F133 was the most distinctive residue of the site: a lone phenylalanine on a helical face of the target, with L142, L143 and P139 close by. Further along lay a run of leucines (L111, L114, L119, L126, L129), broken up by charged K120, E123, R127 and R130. The target was armadillo repeat-containing protein 8 (ARMC8), possibly one domain of it.

No binder described here was ever made or tested; every structure, and every effect on binding, is a computed prediction.

Target sequence: MACVLEAPLRMSVLSEVTASSRHYVDRLFDPDPQKVLQGVIDMKNAVIGNNKQKANLIVLGAVPRLLYLLQQETSSTELRTECAVVLGSLAMGTENNVKSLLDCHIIPALLQGLLSPDLKFIEACLRCLRTIFTSPVTPEELLYTVR

The starting binder was a 68-residue minibinder with two helices. The second helix carried most of the contacts: L37 on L119, V40 on I122, L44 on L126, L47 on L129 and R130, and F51 and L54 on F133. The first helix added F7 and L10 on L111. This design was the first template, meaning the best design so far, against which each round was compared.

Starting binder: QISLKEFLKLLDIALDRLEDELEEAEKSDNDDKSEELKKVIKELKDLAEIFKKLEKKAKKEKKEEKEQ

The two are predicted to dock like this:
Amino acid sequence: MACVLEAPLRMSVLSEVTASSRHYVDRLFDPDPQKVLQGVIDMKNAVIGNNKQKANLIVLGAVPRLLYLLQQETSSTELRTECAVVLGSLAMGTENNVKSLLDCHIIPALLQGLLSPDLKFIEACLRCLRTIFTSPVTPEELLYTVR
Amino acid sequence: QISLKEFLKLLDIALDRLEDELEEAEKSDNDDKSEELKKVIKELKDLAEIFKKLEKKAKKEKKEEKEQ
Repeated sequence: MACVLEAPLRMSVLSEVTASSRHYVDRLFDPDPQKVLQGVIDMKNAVIGNNKQKANLIVLGAVPRLLYLLQQETSSTELRTECAVVLGSLAMGTENNVKSLLDCHIIPALLQGLLSPDLKFIEACLRCLRTIFTSPVTPEELLYTVR
Repeated sequence: QISLKEFLKLLDIALDRLEDELEEAEKSDNDDKSEELKKVIKELKDLAEIFKKLEKKAKKEKKEEKEQ
């Protein structure tokens, strides 16, 4: 009995770290738009000062989904803005995070966002772009073409 | 594919629209919107300048590689 309780506890600690990141990503796929929005807001708060969480979310596929939500015409302006803020936070992480964002074609999506009527969304897009453009790994990829 | 020239063109399009909106907000004495627009316009101009500096640096480095 003690071995069974201890084993679930150890697995629960390791699974909690991985499950926390997976839980945030799974919420982005909820059929209820209000739950998606709350999921993005909670993700935004969870990544503050947490580079391991940022890296885990990227590995789990958060970036393509956030970009999809940001580009959908059916997404509310609030949802699009929160997605851009999360993407900006991911860009503030490591240089590998910026490389992953570039590989997902984030720059064309953010530039298109600058044509939005919403100033808060535009500002979120600009701040994300500025973070990307000032990263040491970014300049040469931007200077030829964006894939 | 988006070239550096197309990035700057998109920034110019966004800037032109925001400056028109600032003019309208100033005509309406909407001080809060005018200040928000001024902030965003400055951030857009700062981004464009960063991008232009990167473009100039890349052209200089490419020229130096050919001369070796």

## Round 1: E36I and L37N

Binder residues E36 and L37, neighbors on helix 2, both rested against the target's L119. The mutations made one greasy and the other polar.

Quick modelled pass on E36I with L37N: the pair seemed to hurt binding, and by a large margin. The template stayed as it was. Both new side chains still touched L119. Asparagine's polarity probably suited that leucine poorly, but the two changes were not separated.

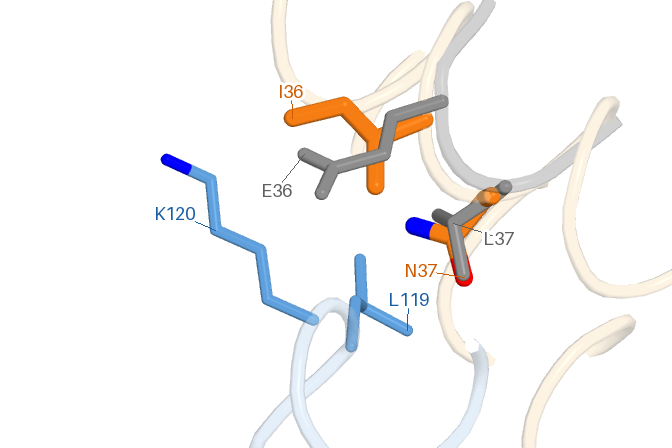
Close-up of E36I and L37N, with the old side chains in gray, the new ones in orange and the target's L119 and K120 in blue. Here and below, any dashes link polar atoms that lie close in one sampled model; some don't hold up in repeat predictions, and the text doesn't count them.

## Round 2: I50F

I50, on helix 2, lay against the target's R130. The mutation replaced it with a larger, aromatic side chain.

The I50F variant was predicted to associate less readily with the target than the template, which was kept. F50 left R130 for F133 and L142. Elsewhere, E43 lost its salt bridge with R127 and L10 its contact with L111. The ring's extra bulk may have cost more fit than its new contacts returned.

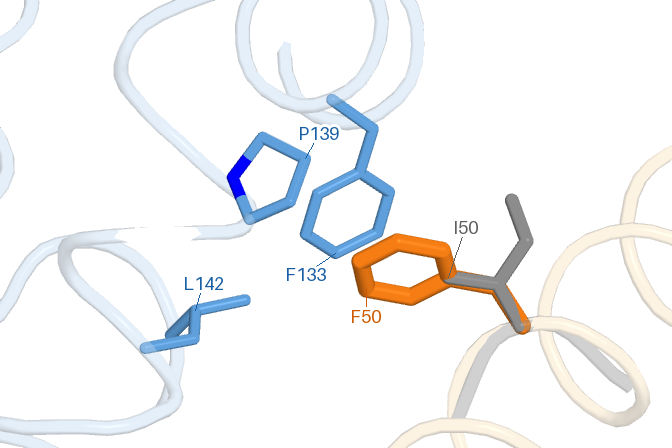
Close-up of I50F near the target's F133, P139 and L142, with the old binder laid onto the new pose.

## Round 3: L4E

L4, near the start of helix 1, packed on the target's L142 and L143. The mutation put a negative charge in place of that greasy side chain.

L4E was predicted to boost affinity for the target, so it was carried forward into the template. Yet E4 held no steady contact, and A58 lost its own touch on L143. The contacts do not explain the gain.

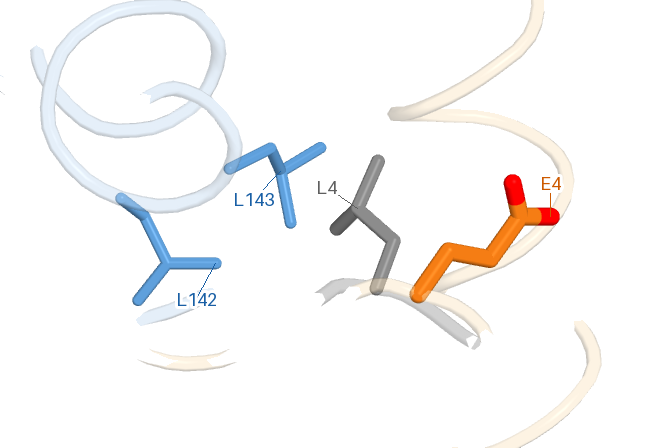
Close-up of L4E beside the target's L142 and L143.

## Round 4: A58V

A58, late in helix 2, only grazed the target's P139 and E140 in the new template. Valine offered a slightly larger greasy side chain.

Once A58V was made, the predicted interaction with the target was preserved as in the template, which did not change. V58 settled on P139 and L142, and K62 picked up L143. The added bulk was small, which may be why so little shifted.

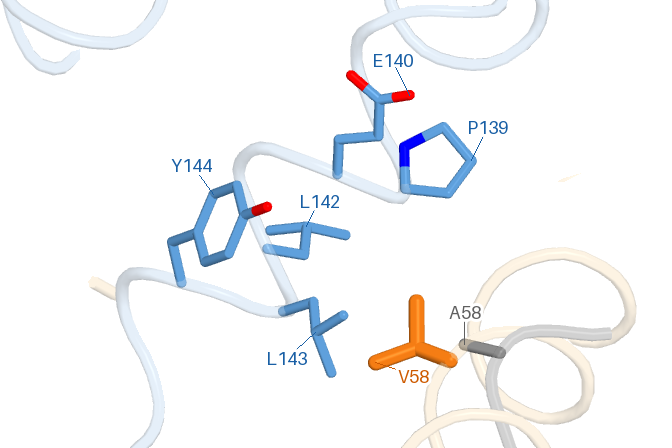
Close-up of A58V among the target's P139, E140, L142, L143 and Y144.

## Round 5: L10M and E61M

L10, on helix 1, touched the target's L111 and L115. E61, far along helix 2, had no steady contact. Both became methionine.

Predicted affinity for the target after L10M and E61M: improved. Both were carried forward. M10 kept L111 but let go of L115, while M61 gained P139. At the binder's start, Q1's side chain now hydrogen-bonded to the backbone of R147, and I2 paired backbone to backbone with V146. Trading a charge for a greasy side chain near P139 may have helped, though neither mutation was tried alone.

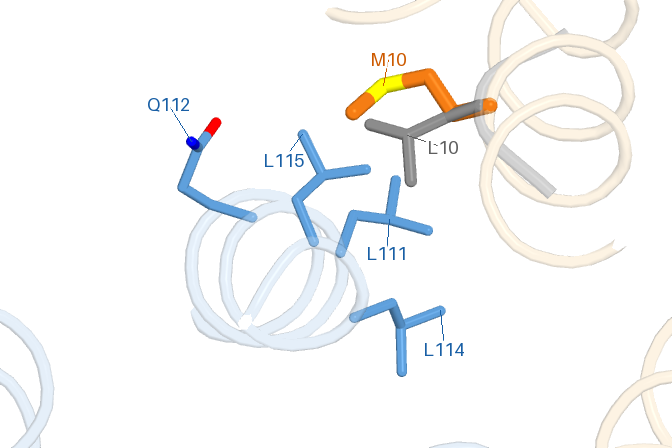
Close-up of L10M near the target's L111, Q112, L114 and L115.

## Round 6: Q1H and F51H

Q1, in the leading loop, packed on the target's R147 and hydrogen-bonded to its backbone. F51, on helix 2, packed on F133 and L143. Both became histidine.

The double mutant was expected to bind the target less avidly than the template, which was retained. H1 merely brushed T145, and H51 held F133 but not L143. L54 also lost L142, and K57 lost P139. Histidine is smaller and more polar than phenylalanine, a likely handicap beside F133, but this round could not say which mutation did the harm.

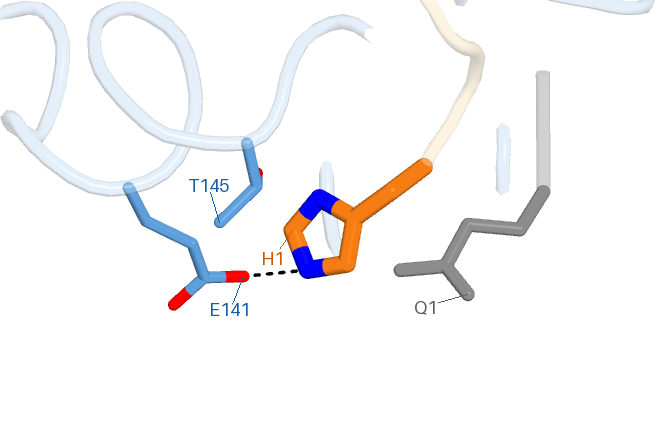
Close-up of Q1H near the target's E141 and T145, with the old binder laid onto the new pose.

## Round 7: E43K and A58V

E43, on helix 2, formed a salt bridge with the target's R127 while sitting close to like-charged E123. A58 now packed on P139. The mutations reversed the charge at 43 and enlarged 58.

Quick modelled pass on E43K with A58V: seemingly binding-neutral, so the template stood. K43 bridged to E123 and sat near like-charged R127 instead, a swap of one charge pair for another that probably balanced out. V58 reached P139, E140 and L143. K39 lost its salt bridge with E123.

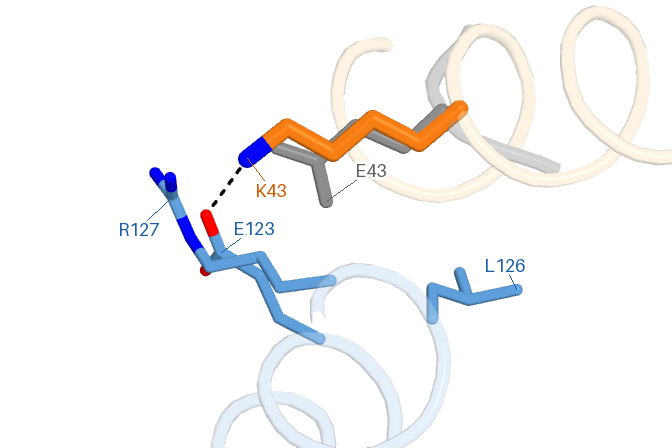
Close-up of E43K between the target's E123, L126 and R127.

## Round 8: I2L and D46E

I2, in the leading loop, packed on the target's L111 and paired through its backbone with V146 and R147. D46, on helix 2, had no steady contact. Each changed to a close relative.

This variant was predicted to associate with the target as readily as the template, which was left alone. L2 kept the backbone pairing and added P108 and V146 to its packing, while E46 reached R130 in a salt bridge. Q1's hydrogen bond disappeared. Both swaps kept the character of the side chain, which probably explains the small effect.

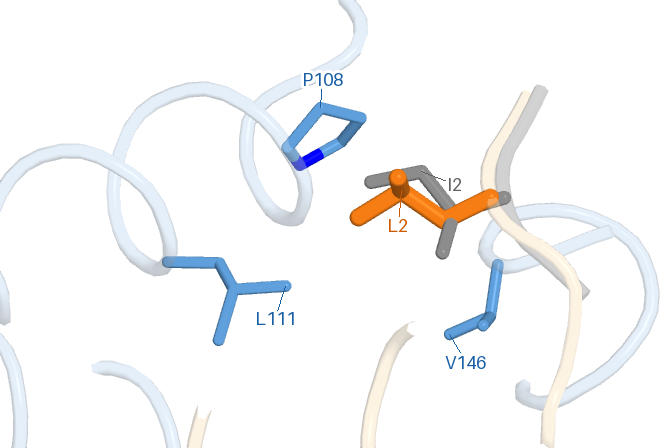
Close-up of I2L near the target's P108, L111 and V146.

## Round 9: E36L and E43K

E36 touched the target's L119 and formed a salt bridge with K120. E43 bridged to R127. The mutations removed the first charge and reversed the second.

Together, E36L and E43K were predicted to compromise affinity for the target, and the template was kept. L36 still lay on L119 but had nothing to offer K120; K43 bridged to E123. Because E43K had looked neutral alongside A58V, the lost charge at 36 is the likelier culprit, though not an isolated one.

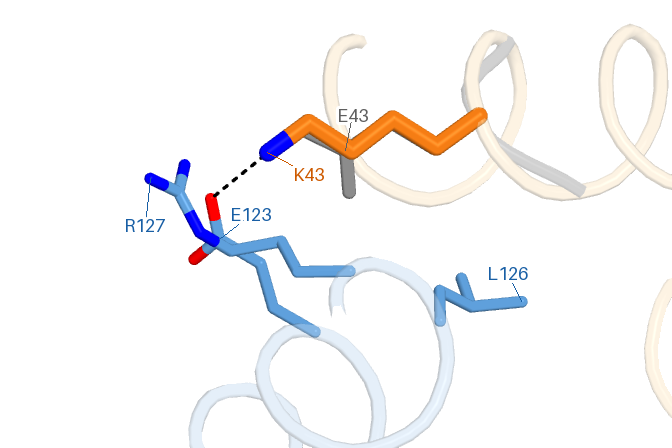
Close-up of E43K near the target's E123, L126 and R127.

## Round 10: Q1H and K66P

Q1 was again packed on the target's R147 and hydrogen-bonded to its backbone. K66, near the binder's end, touched nothing steadily.

Once Q1H and K66P were made, the predicted interaction with the target was preserved as in the template, which carried on. H1 kept its packing on R147 without the hydrogen bond, and P66 had no contact either. This shifts suspicion for round 6 toward F51H.

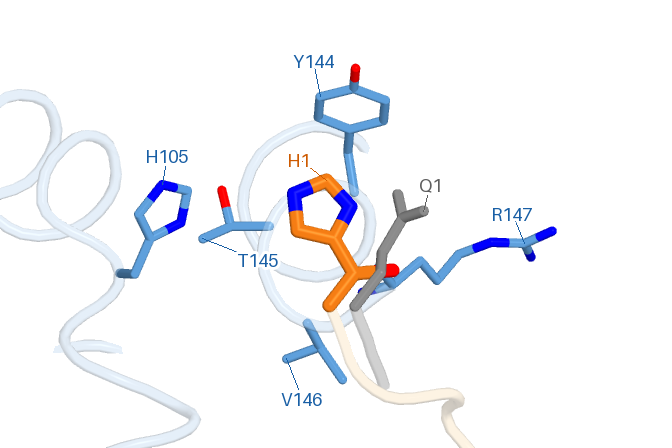
Close-up of Q1H among the target's H105, Y144, T145, V146 and R147.

## Round 11: K39E and F51G

K39, on helix 2, formed a salt bridge with the target's E123. F51 packed on F133 and L143. The mutations reversed the charge at 39 and removed the side chain at 51.

Predicted affinity for the target after K39E and F51G: reduced. The template remained. Neither new residue kept a steady contact, and F7 lost I107. A negative charge cannot bridge to E123, and glycine has no side chain to lay on F133; either or both may account for the loss.

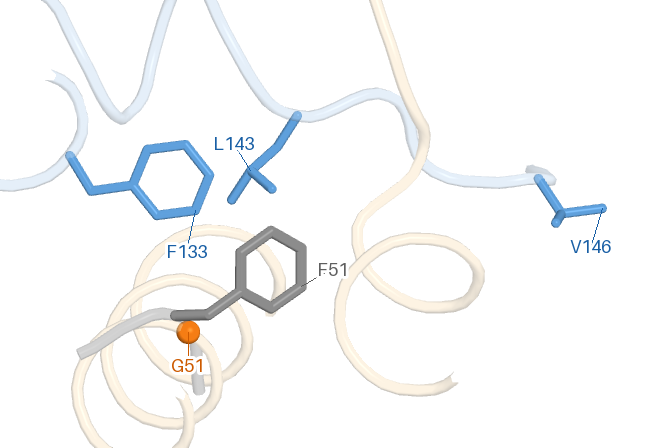
Close-up of F51G near the target's F133, L143 and V146.

## Round 12: A58V

A58V returned, this time alone in the template that carried M10 and M61. There, A58 packed on the target's P139.

The mutant was expected to bind the target just as the template did, so nothing was carried forward. V58 touched P139, E140 and L143, while I2 lost its backbone pairing with V146. As before, a little extra greasy surface seemed to be tolerated without reward.

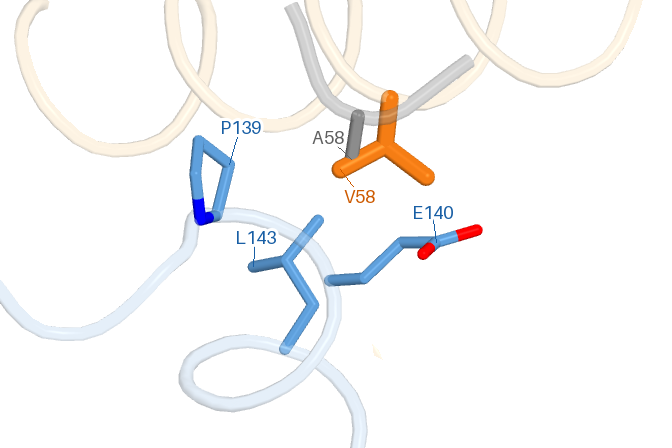
Close-up of A58V beside the target's P139, E140 and L143.

## Round 13: L47Q

L47, midway along helix 2, packed on the target's L129 and on R130. Glutamine brought similar length but a polar end.

Quick modelled pass on L47Q: it seemed to hurt binding severely. The template stayed. Q47 still touched L129 and R130, added L126, and its side chain hydrogen-bonded to the backbone of L126. At the binder's start, Q1 lost its contacts with R147. Polarity beside these leucines was probably costly despite the new hydrogen bond.

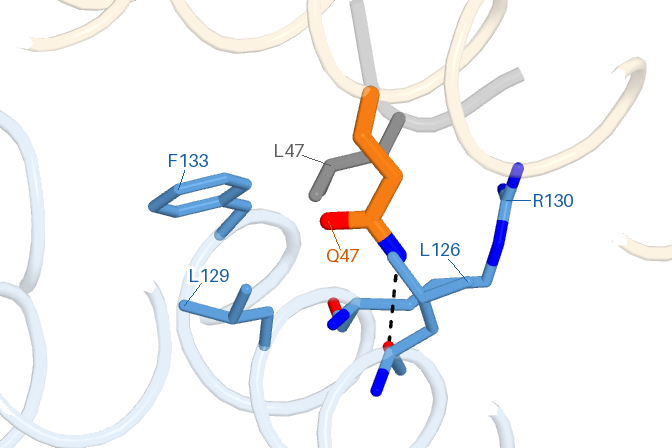
Close-up of L47Q among the target's L126, L129, R130 and F133.

## Round 14: E4D and L47Q

E4 only skimmed the target's L143 and V146, and aspartate shortened it. L47Q was made again alongside.

The pair was predicted to associate far less readily with the target than the template, which was unchanged. D4 had no steady contact. Q47 again hydrogen-bonded to L126's backbone but packed only on R130, and K39 lost its salt bridge with E123. The size of the drop matched L47Q alone, so the polar swap at 47 probably dominated.

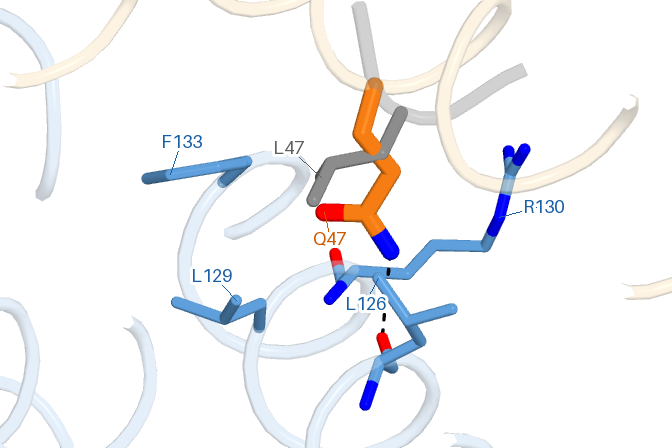
Close-up of L47Q among the target's L126, L129, R130 and F133, from the pairing with E4D.

## Round 15: Q1A

Q1 had both its packing on the target's R147 and its hydrogen bond to that residue's backbone. Alanine cut the side chain to a stub.

Q1A was predicted to spare affinity for the target, and the template went on unaltered. A1 still packed on R147, and E4 gained L143. With the hydrogen bond gone at no visible cost, that bond was probably worth little.

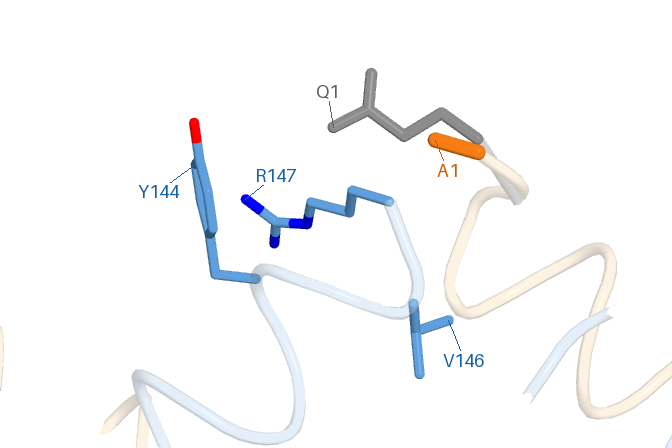
Close-up of Q1A near the target's Y144, V146 and R147.

## Round 16: L18Y

L18, on helix 1, lightly touched the target's L119 and I122. Tyrosine was larger, aromatic and carried a hydroxyl.

Once L18Y was made, the predicted interaction with the target was badly undermined, and the template was kept. Y18's side chain hydrogen-bonded to the backbone of L114 and S116 and packed on I122, but E43 lost its packing on E123. The extra bulk was probably hard to fit here.

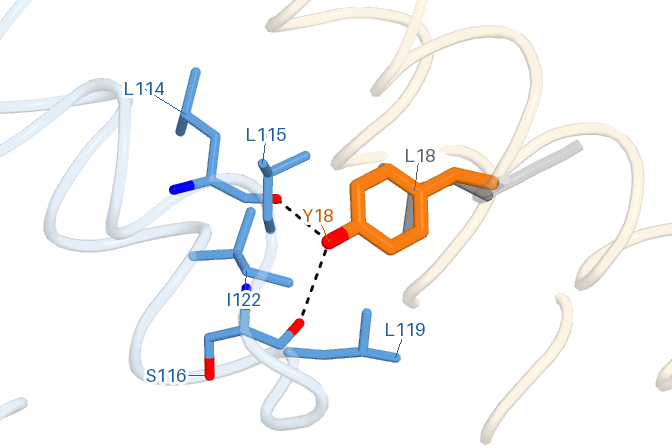
Close-up of L18Y among the target's L114, L115, S116, L119 and I122.

## Round 17: E36W

E36 was still on the target's L119 and in its salt bridge with K120. Tryptophan swapped that charge for a large aromatic side chain.

Predicted affinity for the target after E36W: reduced. The template held. W36 touched L119, K120 and E123 and hydrogen-bonded to E123, so it made more contacts than E36 had. Losing the negative charge opposite K120 is a plausible reason.

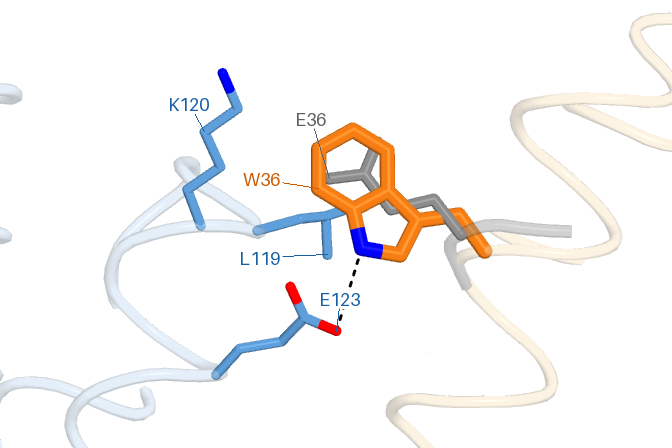
Close-up of E36W near the target's L119, K120 and E123.

## Round 18: V40R and A58M

V40, on helix 2, packed on the target's I122, and A58 on P139. The mutations brought a long positive side chain and a long greasy one.

The double mutant was expected to bind the target just as the template did, and the template was not replaced. R40 moved to E123 and formed a salt bridge, while K39 lost its own. M58 spread over P139, L142 and L143. One positive partner for E123 had probably replaced another.

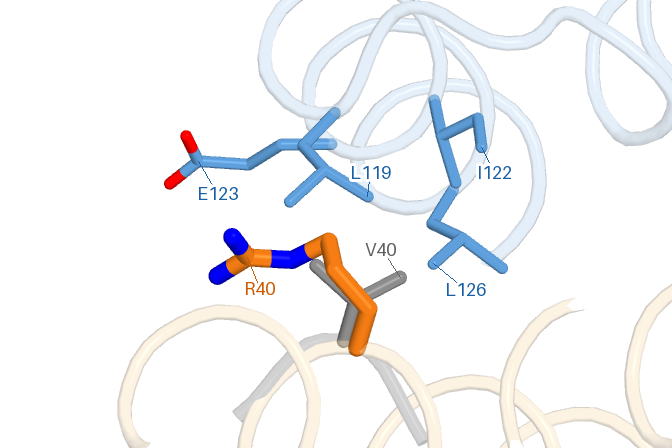
Close-up of V40R near the target's L119, I122, E123 and L126.

## Round 19: L54P

L54, on helix 2, packed on the target's F133, P139, L142 and L143. Proline replaced it.

Quick modelled pass on L54P: it seemed to hurt binding, and the template stood. P54 kept only L143, while Q1 and I2 lost contacts at the binder's start. Proline's smaller side chain probably covered too little of the greasy patch.

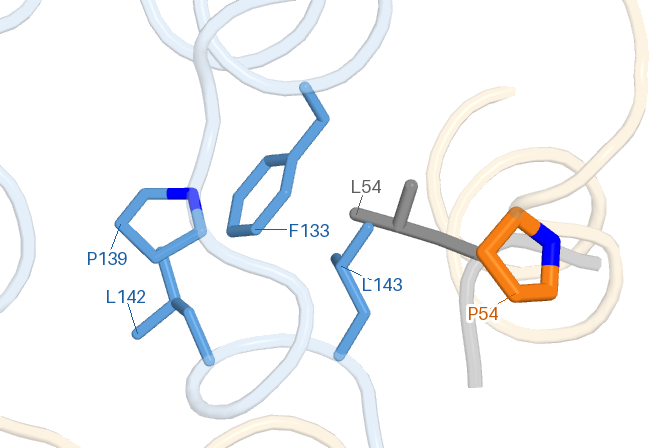
Close-up of L54P among the target's F133, P139, L142 and L143.

## The best design

The best design overall was the template from round 5: the starting binder with L4E, L10M and E61M. It was predicted to bind better than the start.

Final binder: QISEKEFLKMLDIALDRLEDELEEAEKSDNDDKSEELKKVIKELKDLAEIFKKLEKKAKKMKKEEKEQ

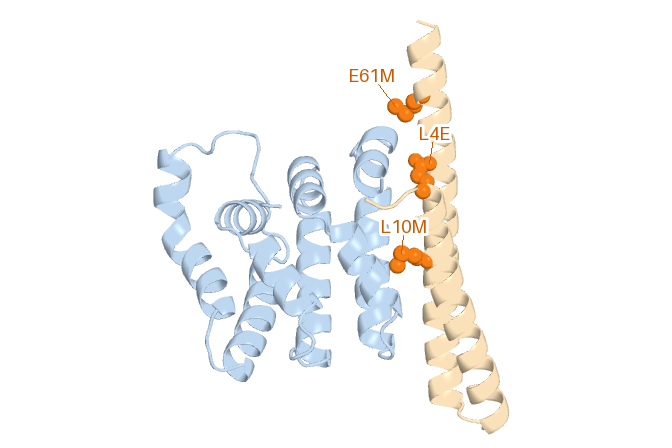
The whole final complex, with the target in pale blue, the binder in pale orange and the side chains that differ from the start as orange spheres.

## What this target wants from a binder

The predictions favor a greasy stripe along the binder's second helix. Position 47 should stay leucine: glutamine there was heavily penalized both times. Position 54 favored leucine over proline, and 50 favored isoleucine over phenylalanine. Position 51 appears to want phenylalanine for F133, although histidine and glycine were each tried only with a partner. L37 probably matters too, but its one test was shared.

Charge seems to matter at the edges. Position 36 favored glutamate, facing K120; tryptophan alone lowered the prediction, as did isoleucine and leucine in pairs. A positive residue near E123 looks sensible, though K39E was never isolated. Position 43 accepted lysine in one pair but not in another.

Positions 1 and 58 were forgiving, and 2 and 40 looked so in pairs. On the first helix, glutamate at 4 was favored for reasons the contacts leave open, and methionine at 10 and 61 was favored only as a pair. The predictions advise against tyrosine at 18, polar groups facing the leucines, and trusting a new contact or hydrogen bond as proof of gain.